# Side-chain choices in a minibinder against a Mycobacteriales HAD family hydrolase

Target hydrolase: MTADALFATDLDRTMIFSRNGFGGADAVEKLCVEYYAGEPLSYMITTAVARLAELAAAAPVIPTTTRTIEQFQRIDLPGAPWPYAITSNGGNILVDGVPDRIWRTEIDEKVRASGATLIEVGAEWRSRIDDSWVTKYREADGLFCYLVVRPEAVPDGFLAEWDAWCRARGWSASQQGRKIYTMPDAVCKSLAVAEVRRRLVDSGQLAESAGLFTAGDGALDAPMLVAADEAIRPRHGELEDLAFTAPNLTVTETAGILAGVEILEWFHAALERSALAVDPV

Starting 89-residue minibinder: MLSFNNILALDEAFSQWISSNGKMSKEEVLEIYERYAKNPDKELLELLEKVFDKIEKMDEKERKKLIEKIPKEQQESPEALIKFFKEFV

Backbone model:
């Protein structure tokens, strides 16, 4: 069966939410989809659980996350098993749960060719931080790094100055809440989504004319949102703080976990429109 | 006083060990620590050797419990993991 629509979606603060993302929906029935260190960490509203599973059964859906492979695999995400998932902000493509070595090799080569190494970036970063505002430093799958910070204590101008240093060296920086990401240009969600699309078209699973529909809340999602035929973002997160707009971009009416429900209904509506366009009755 | 850089390097090294479900070797963990600690602390290196000596003697059940405990210590404070390891060995 050849599909006429492809969906790619961010996870954190788009499909799955911590307690901080519940907003005014504390009483709505939820499913815990992730535990860490024995504690519940991430949730979905139960109607969203059903709607994601239904979407995944009806069309190709690509979870597309900054999470490492291990962090992604920790989620019991409705709609599994995933023929394709994108982790590490596009640095890895998982094919039936297995990291694709060919793609990873291409990414490693592009990063090496385009600028500073992860080790060089990490060394400079560590010279600029201290314990008054930084609580953790993390590397993600040997590809990029991030800080966990106290957002209220981040020095004024740090992000802009760090981003400028990075951009001179083939990297960039952005902040999503408590995390400040430092990302090589070659590691990008939109590039990985395009590769998965190409593979699906080449295999006959997706029509060459199929629409691409995407969702996400952060600056690292922006290329994937802009590249889509139609995209949606929640009324929260980094892109909301930036008042980010684009001609193809819808912003949800709701924020927090309720926006996840709204995004899934939007995806279902896009699926229905795609079916009507191909085989109108 | 243990430097902030050494604390972060050790914390990251064990985050990677946890992500591997404890399958990373001692040598790999030490390489991460030494790579990111600007001036690796000799006492911490000795502590890590002892930690891995004990880990190597653990069965699967004990190792799984340790893997569950380490993230909890990391969430307490940057220094809590080091204190835990000093008591662990």
């Amino acid at each position: 069966m050849t599909a006429d629509a492809l969906f790619a979606t961010d996870l954190d603060r788009t499909m799955i939410f911590s307690r901080n993302g519940f907003g005014g929906a504390d009483a709505v029935e939820k499913l815990c989809v992730e535990y860490y260190a024995g504690e519940p960490l991430s949730y979905m509203i139960t109607t969203a659980v059903a709607r994601l599973a239904e979407l995944a059964a009806a069309a190709p859906v690509i979870p597309t996350t900054t999470r490492t492979i291990e962090q992604f695999q920790r989620i019991d995400l409705p709609g599994a098993p995933w023929p394709y998932a994108i982790t590490s902000n596009g640095g890895n493509i998982l094919v039936d749960g297995v990291p694709d070595r060919i793609w990873r090799t291409e990414i490693d080569e592009k990063v090496r060719a385009s600028g500073a190494t992860l080790i060089e970036v990490g060394a400079e970063w560590r010279s600029r931080i201290d314990d008054s505002w930084v609580t953790k430093y993390r590397e993600a799958d040997g590809l990029f790094c991030y800080l966990v910070v106290r957002p209220e204590a981040v020095p004024d101008g740090f992000l802009a100055e760090w981003d400028a240093w990075c951009r001179a060296r083939g990297w960039s920086a952005s902040q999503q809440g408590r995390k400040i990401y430092t990302m090589p240009d070659a590691v990008c969600k939109s590039l990985a989504v395009a590769e998965v699309r190409r593979r699906l078209v080449d295999s006959g699973q997706l029509a060459e004319s199929a629409g691409l529909f995407t969702a996400g809340d952060g600056a690292l999602d922006a290329p994937m949102l802009v590249a889509a035929d139609e995209a949606i973002r929640p009324r929260h997160g980094e892109l909301e703080d930036l008042a980010f707009t684009a001609p193809n971009l819808t912003v949800t009416e709701t924020a927090g976990i309720l926006a996840g429900v709204e995004i899934l209904e939007w995806f279902h509506a896009a699926l229905e429109r795609s079916a009507l366009a191909v085989d109108p009755v | 006083m243990l430097s902030f850089n050494n604390i972060l390097a050790l914390d990251e090294a064990f985050s990677q060990w946890i992500s591997s479900n404890g399958k990373m070797s001692k040598e790999e963990v030490l390489e991460i620590y030494e790579r990111y600690a600007k001036n690796p602390d000799k006492e911490l290196l000795e502590l890590l050797e002892k930690v891995f000596d004990k880990i190597e003697k653990m069965d699967e059940k004990e190792r799984k419990k340790l893997i569950e405990k380490i993230p909890k210590e990391q969430q307490e404070s940057p220094e809590a993991l080091i204190k835990f390891f000093k008591e662990f060995v």

The site centred on a target strand carrying Lys136, Tyr137, Arg138 and Glu139, flanked by the Ile129 to Val134 loop and a patch around Tyr36 and Glu70. The binder met it with helices 1, 2 and 4. All structures and binding outcomes here were computed, and none was measured. Each step modified the parent sequence, meaning the best design up to that point.

## Helix 1 along the target strand

Step 1 changed glutamate 12 to arginine and lysine 72 to phenylalanine. Calculations indicated that this strongly disfavored complex formation. Binder Glu12 had formed a salt bridge with target Arg138 and a hydrogen bond to the Glu139 backbone, while binder Lys72, on helix 4, had rested against target Ala37. The variant could not be placed reliably, perhaps because one arginine now faced another.

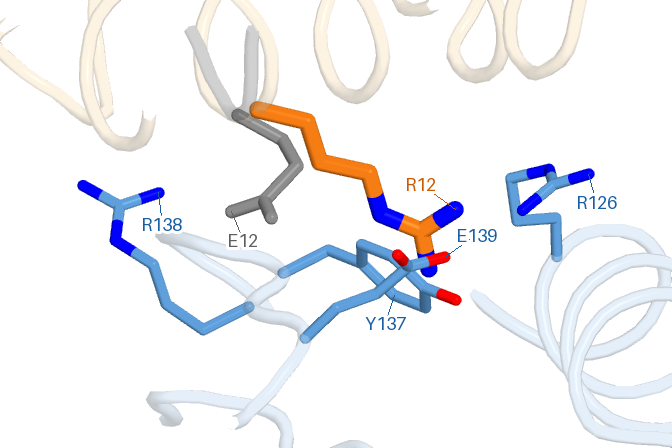
Glutamate 12 to arginine, overlaid on the parent's pose near target Arg126 and Tyr137 to Glu139, with the old side chain gray, the new orange and target residues blue. The close-ups each come from a single predicted structure, whose polar contacts are dashed; some don't hold up in repeat predictions, and the text doesn't count them.

Step 2 took serine 19 to leucine, lysine 72 to arginine and glutamine 74 to alanine, and predicted binding deteriorated sharply. Binder Ser19 had touched target Glu70, and binder Gln74 had grazed target Lys136 and Arg138. Leucine may have suited its polar surroundings poorly, but these light contacts hardly explained why no dependable complex emerged.

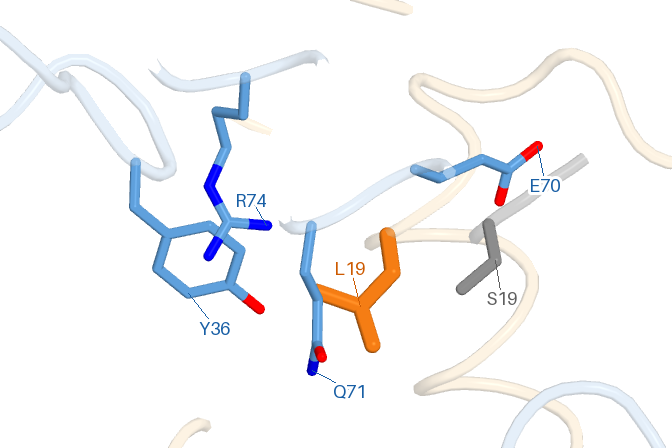
Serine 19 to leucine, beside target Tyr36, Glu70, Gln71 and Arg74.

After step 3, aspartate 11 to lysine, glutamate 12 to valine and serine 15 to leucine, modelled binding was greatly reduced. All three original residues had engaged target Arg138, the acids through salt bridges and the serine through a hydrogen bond. Removing those partners and adding a positive charge plausibly explained the lack of a convincing binding mode.

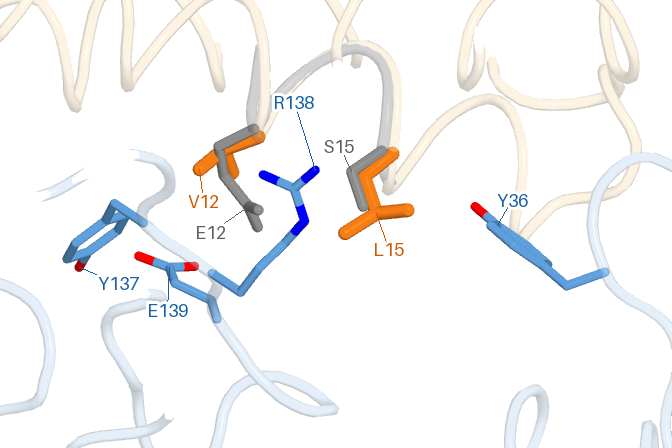
Glutamate 12 to valine and serine 15 to leucine, overlaid on the parent's pose near target Tyr36 and Tyr137 to Glu139.

## Around target Tyr36 and Arg138

With proline 71 changed to tyrosine and glutamate 79 to lysine in step 4, binding was predicted to go up, and this became the parent sequence. On helix 4, Pro71 had contacted only target Tyr36, whereas tyrosine also reached Ala37 and Glu39. Lys79, on helix 5, merely brushed target Asp131, where glutamate had made no lasting contact.

Binder Ile18 and Ser19 also gained contacts with target Tyr36, though binder Glu12 lost its backbone hydrogen bond. The broad aromatic ring was a plausible contributor, but neither substitution was tested alone.

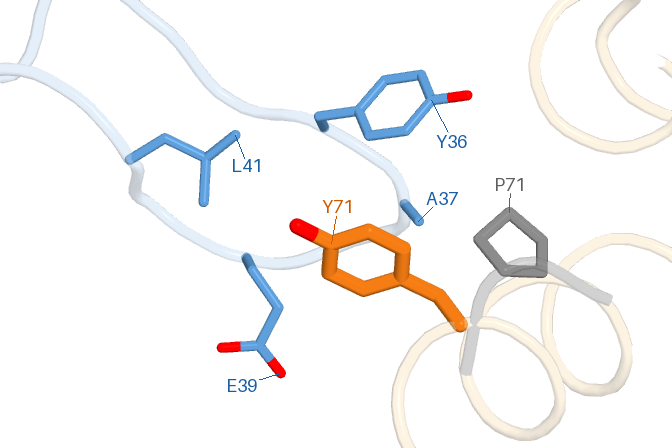
Proline 71 to tyrosine, beside target Tyr36, Ala37, Glu39 and Leu41.

Step 5, aspartate 11 to glutamine and glutamine 74 to valine, came out far behind the parent sequence in the predictions. Neutral glutamine could not preserve the salt bridge from binder Asp11 to target Arg138, and valine offered nothing polar to target Lys136 or Arg138. Either might have left the binder without a trustworthy placement.

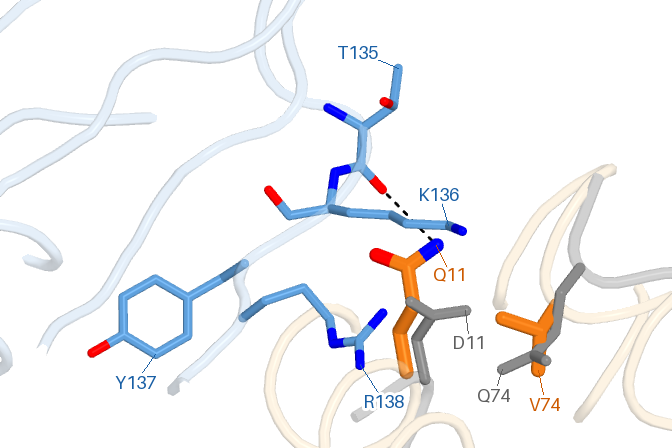
Aspartate 11 to glutamine and glutamine 74 to valine, beside target Thr135 to Arg138.

Step 6 changed serine 15 to lysine and tyrosine 71 to glutamine, which was calculated to disfavor the complex. Where serine had made only glancing contact, Lys15 hydrogen-bonded to target Tyr36 but approached the positive target Arg74. Binder Gln71 kept target Tyr36 and gave up Ala37 and Glu39. Repulsion and reduced packing probably outweighed the new bond.

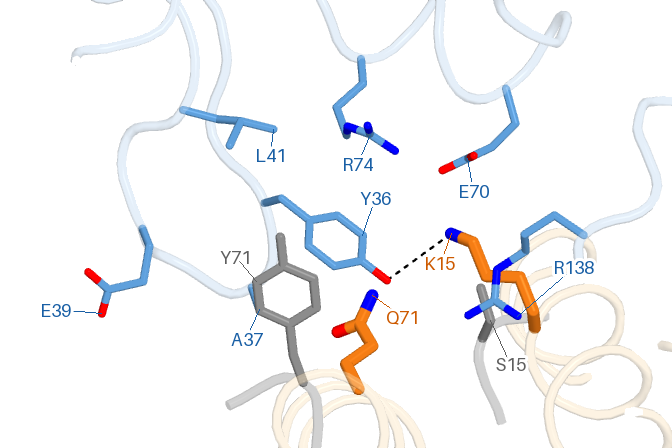
Tyrosine 71 to glutamine and serine 15 to lysine, with target residues including Tyr36, Ala37, Glu39, Arg74 and Arg138.

Step 7 converted aspartate 11 and tyrosine 71 to asparagine, and predicted binding was down against the parent sequence. Asn11 lost the bridge to target Arg138, while the shorter Asn71 reached target Tyr36 and Ala37 but not Glu39. Lost charge pairing and a smaller contact surface could both have mattered.

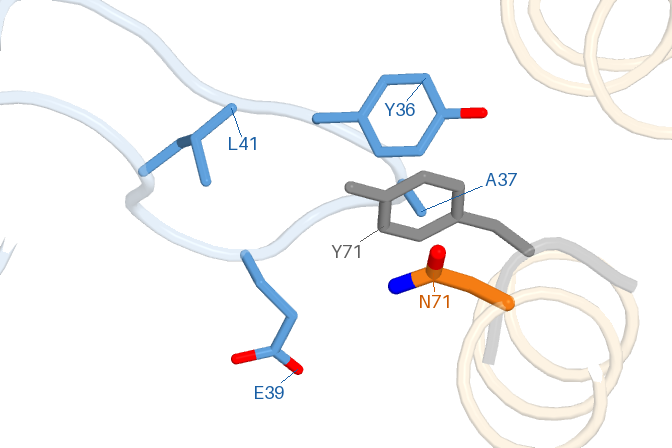
Tyrosine 71 to asparagine, beside target Tyr36, Ala37, Glu39 and Leu41.

## The Glu70 patch and the strand's flanks

Step 8 took serine 19 to glutamate, binder tyrosine 36 to isoleucine and glutamine 74 to glutamate. Predicted binding improved greatly, and all three were carried forward. Glu74 turned a marginal contact into salt bridges with target Lys136 and Arg138. Ile36, on helix 2, traded the tyrosine's hydrogen bond to target Glu139 for packing against Arg126 and Tyr137.

Binder Glu19 kept the backbone hydrogen bond with target Tyr36, added a hydrogen bond to Thr68, and lay against Gln71 and the like-charged Glu70. Better charge pairing and fit probably both helped, though the contributions could not be separated.

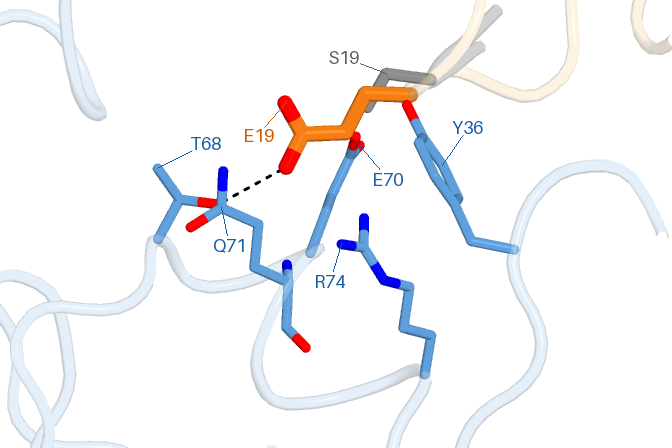
Serine 19 to glutamate, beside target Tyr36, Thr68, Glu70, Gln71 and Arg74.

## The Ile129 loop and the adjoining strand

Following step 9, phenylalanine 4 to leucine, aspartate 11 to histidine and glutamate 12 to isoleucine, computed binding was much reduced. On helix 1, Phe4 had lain across target Ile129, Asp130, Asp131 and Val134. Shrinking it while removing two acidic partners of target Arg138 likely explained why no credible complex was found.

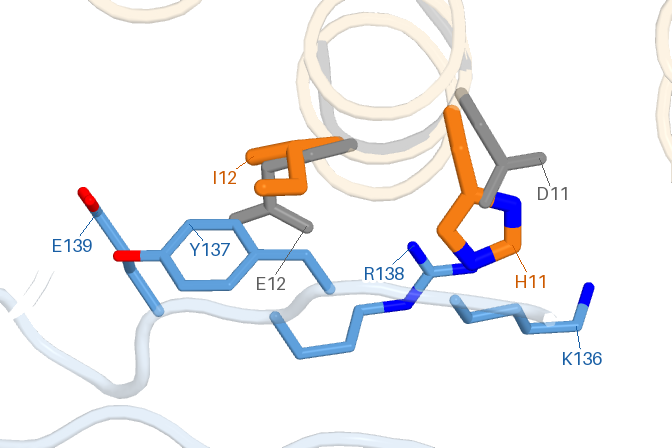
Glutamate 12 to isoleucine and aspartate 11 to histidine, overlaid on the parent's pose near target Lys136 to Glu139.

When step 10 changed phenylalanine 4 to tyrosine, glutamate 12 to lysine and glutamine 75 to aspartate, binding was expected to fall steeply. The binder's position became uncertain. Its Gln75 had only skimmed target Lys136, so charge reversal beside target Arg138 was a likelier cause, although the new hydroxyl at the loop could have contributed.

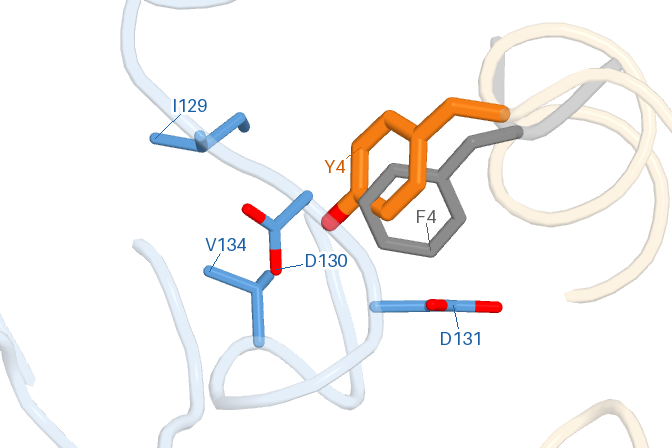
Phenylalanine 4 to tyrosine, beside target Ile129, Asp130, Asp131 and Val134.

Step 11, glutamate 12 to lysine and glutamate 74 to arginine, was predicted to trail the parent sequence by a wide margin. Both acids had paired with target Arg138, and Glu74 with target Lys136 too. Their positive replacements presumably repelled this patch, and no reliable arrangement appeared.

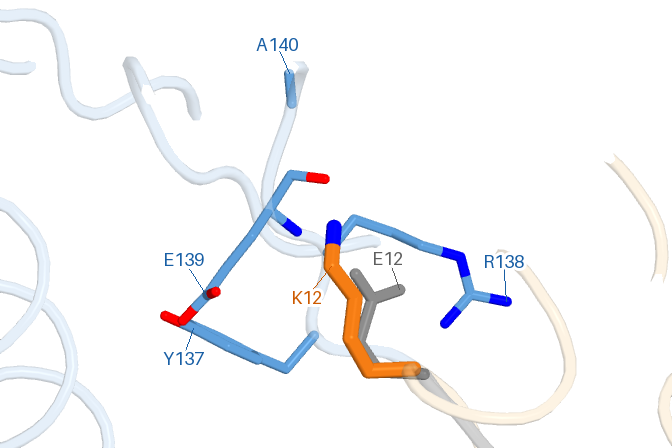
Glutamate 12 to lysine, overlaid on the parent's pose near target Tyr137 to Ala140.

Step 12 changed phenylalanine 4 to alanine and glutamate 68 to glutamine, and calculations indicated a less favorable complex. Ala4 still touched target Asp130 and Asp131 but missed the hydrophobic Ile129 and Val134. On helix 4, Gln68 sat more loosely against target Ala37 than glutamate had. Poorer packing was the probable cost.

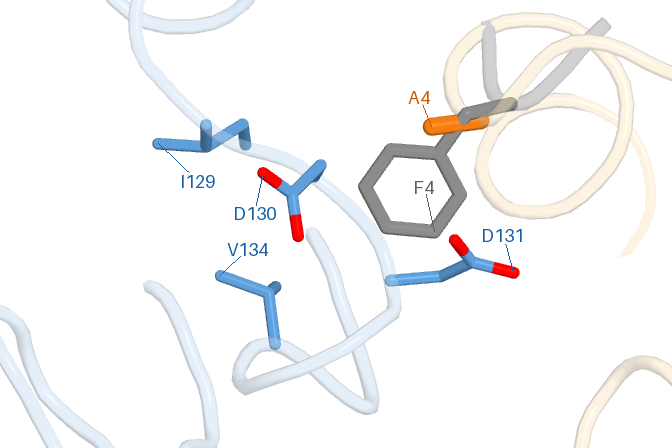
Phenylalanine 4 to alanine, beside target Ile129, Asp130, Asp131 and Val134.

## Around target Thr68

Step 13 took aspartate 11 to alanine, glutamate 12 to lysine and glutamate 19 to alanine, leaving predicted binding far below the parent sequence. No well-defined complex resulted. The substitutions removed two acids facing target Arg138 and the side chain bonded to target Thr68, so position 19's share of the loss was unclear.

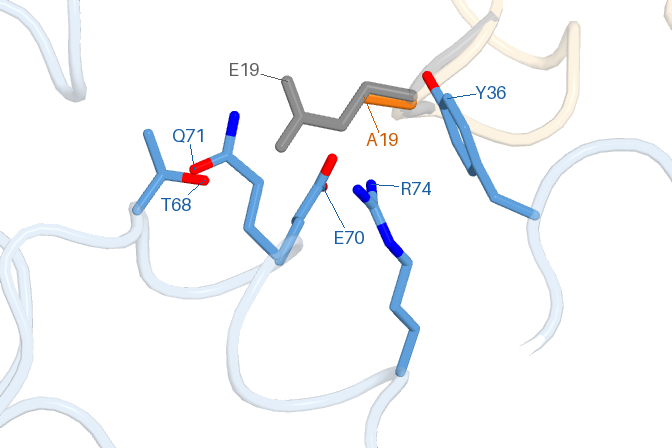
Glutamate 19 to alanine, overlaid on the parent's pose near target Tyr36, Thr68, Glu70, Gln71 and Arg74.

In step 14, glutamate 19 to aspartate, isoleucine 36 to phenylalanine and glutamate 74 to glycine, modelled binding deteriorated severely. The shorter Asp19 gained a salt bridge with target Arg74 but lost Thr68. Binder Phe36 exchanged target Arg126 for Glu139, and Gly74 forfeited the bridges to target Lys136 and Arg138. The new ion pair apparently could not compensate.

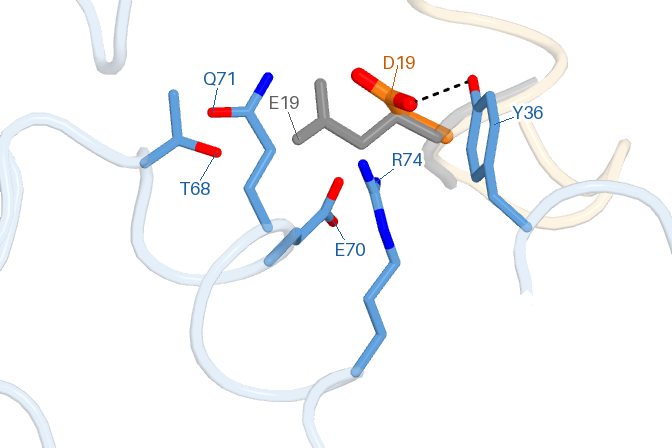
Glutamate 19 to aspartate, beside target Tyr36, Thr68, Glu70, Gln71 and Arg74.

## The nonpolar contacts

Step 15, phenylalanine 4 to isoleucine, isoleucine 36 to leucine and tyrosine 71 to leucine, came out far behind the parent sequence in the calculations. Ile4 lost target Ile129 and Val134, Leu36 lost target Arg126, and Leu71 lost target Glu39. Every replacement was hydrophobic, suggesting that shape and reach mattered as well.

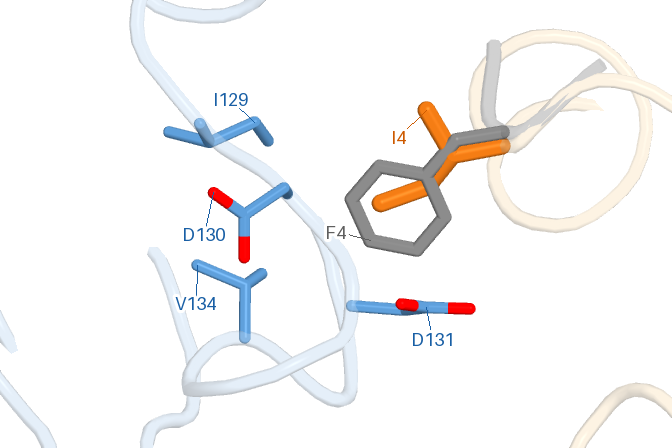
Phenylalanine 4 to isoleucine, beside target Ile129, Asp130, Asp131 and Val134.

## The whole interface

The best design came from step 8 and was predicted to bind far better than the start. It carried Tyr71 and Lys79 from step 4, plus Glu19, Ile36 and Glu74.

Its sequence: MLSFNNILALDEAFSQWIESNGKMSKEEVLEIYERIAKNPDKELLELLEKVFDKIEKMDEKERKKLIEKIYKEEQESPKALIKFFKEFV

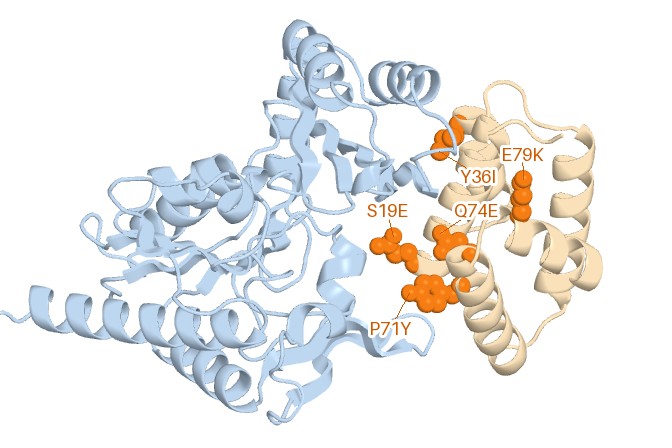
The final complex, with the target pale blue, the binder pale orange and side chains that differ from the start as orange spheres.

The predictions favored binder acids at 11, 12 and 74 around target Arg138, with Glu74 also reaching target Lys136 and a small polar serine at 15. They also favored phenylalanine at 4 across the target's Ile129 loop, tyrosine at 71 over target Tyr36 to Glu39, isoleucine at 36 against target Arg126 and Tyr137, and glutamate at 19, long enough to reach target Thr68.

They disfavored neutralizing or reversing the acids, placing lysine at 15, and replacing the aromatic rings at 4 and 71 with smaller side chains. Since every step combined substitutions, each preference for a single position remained an inference.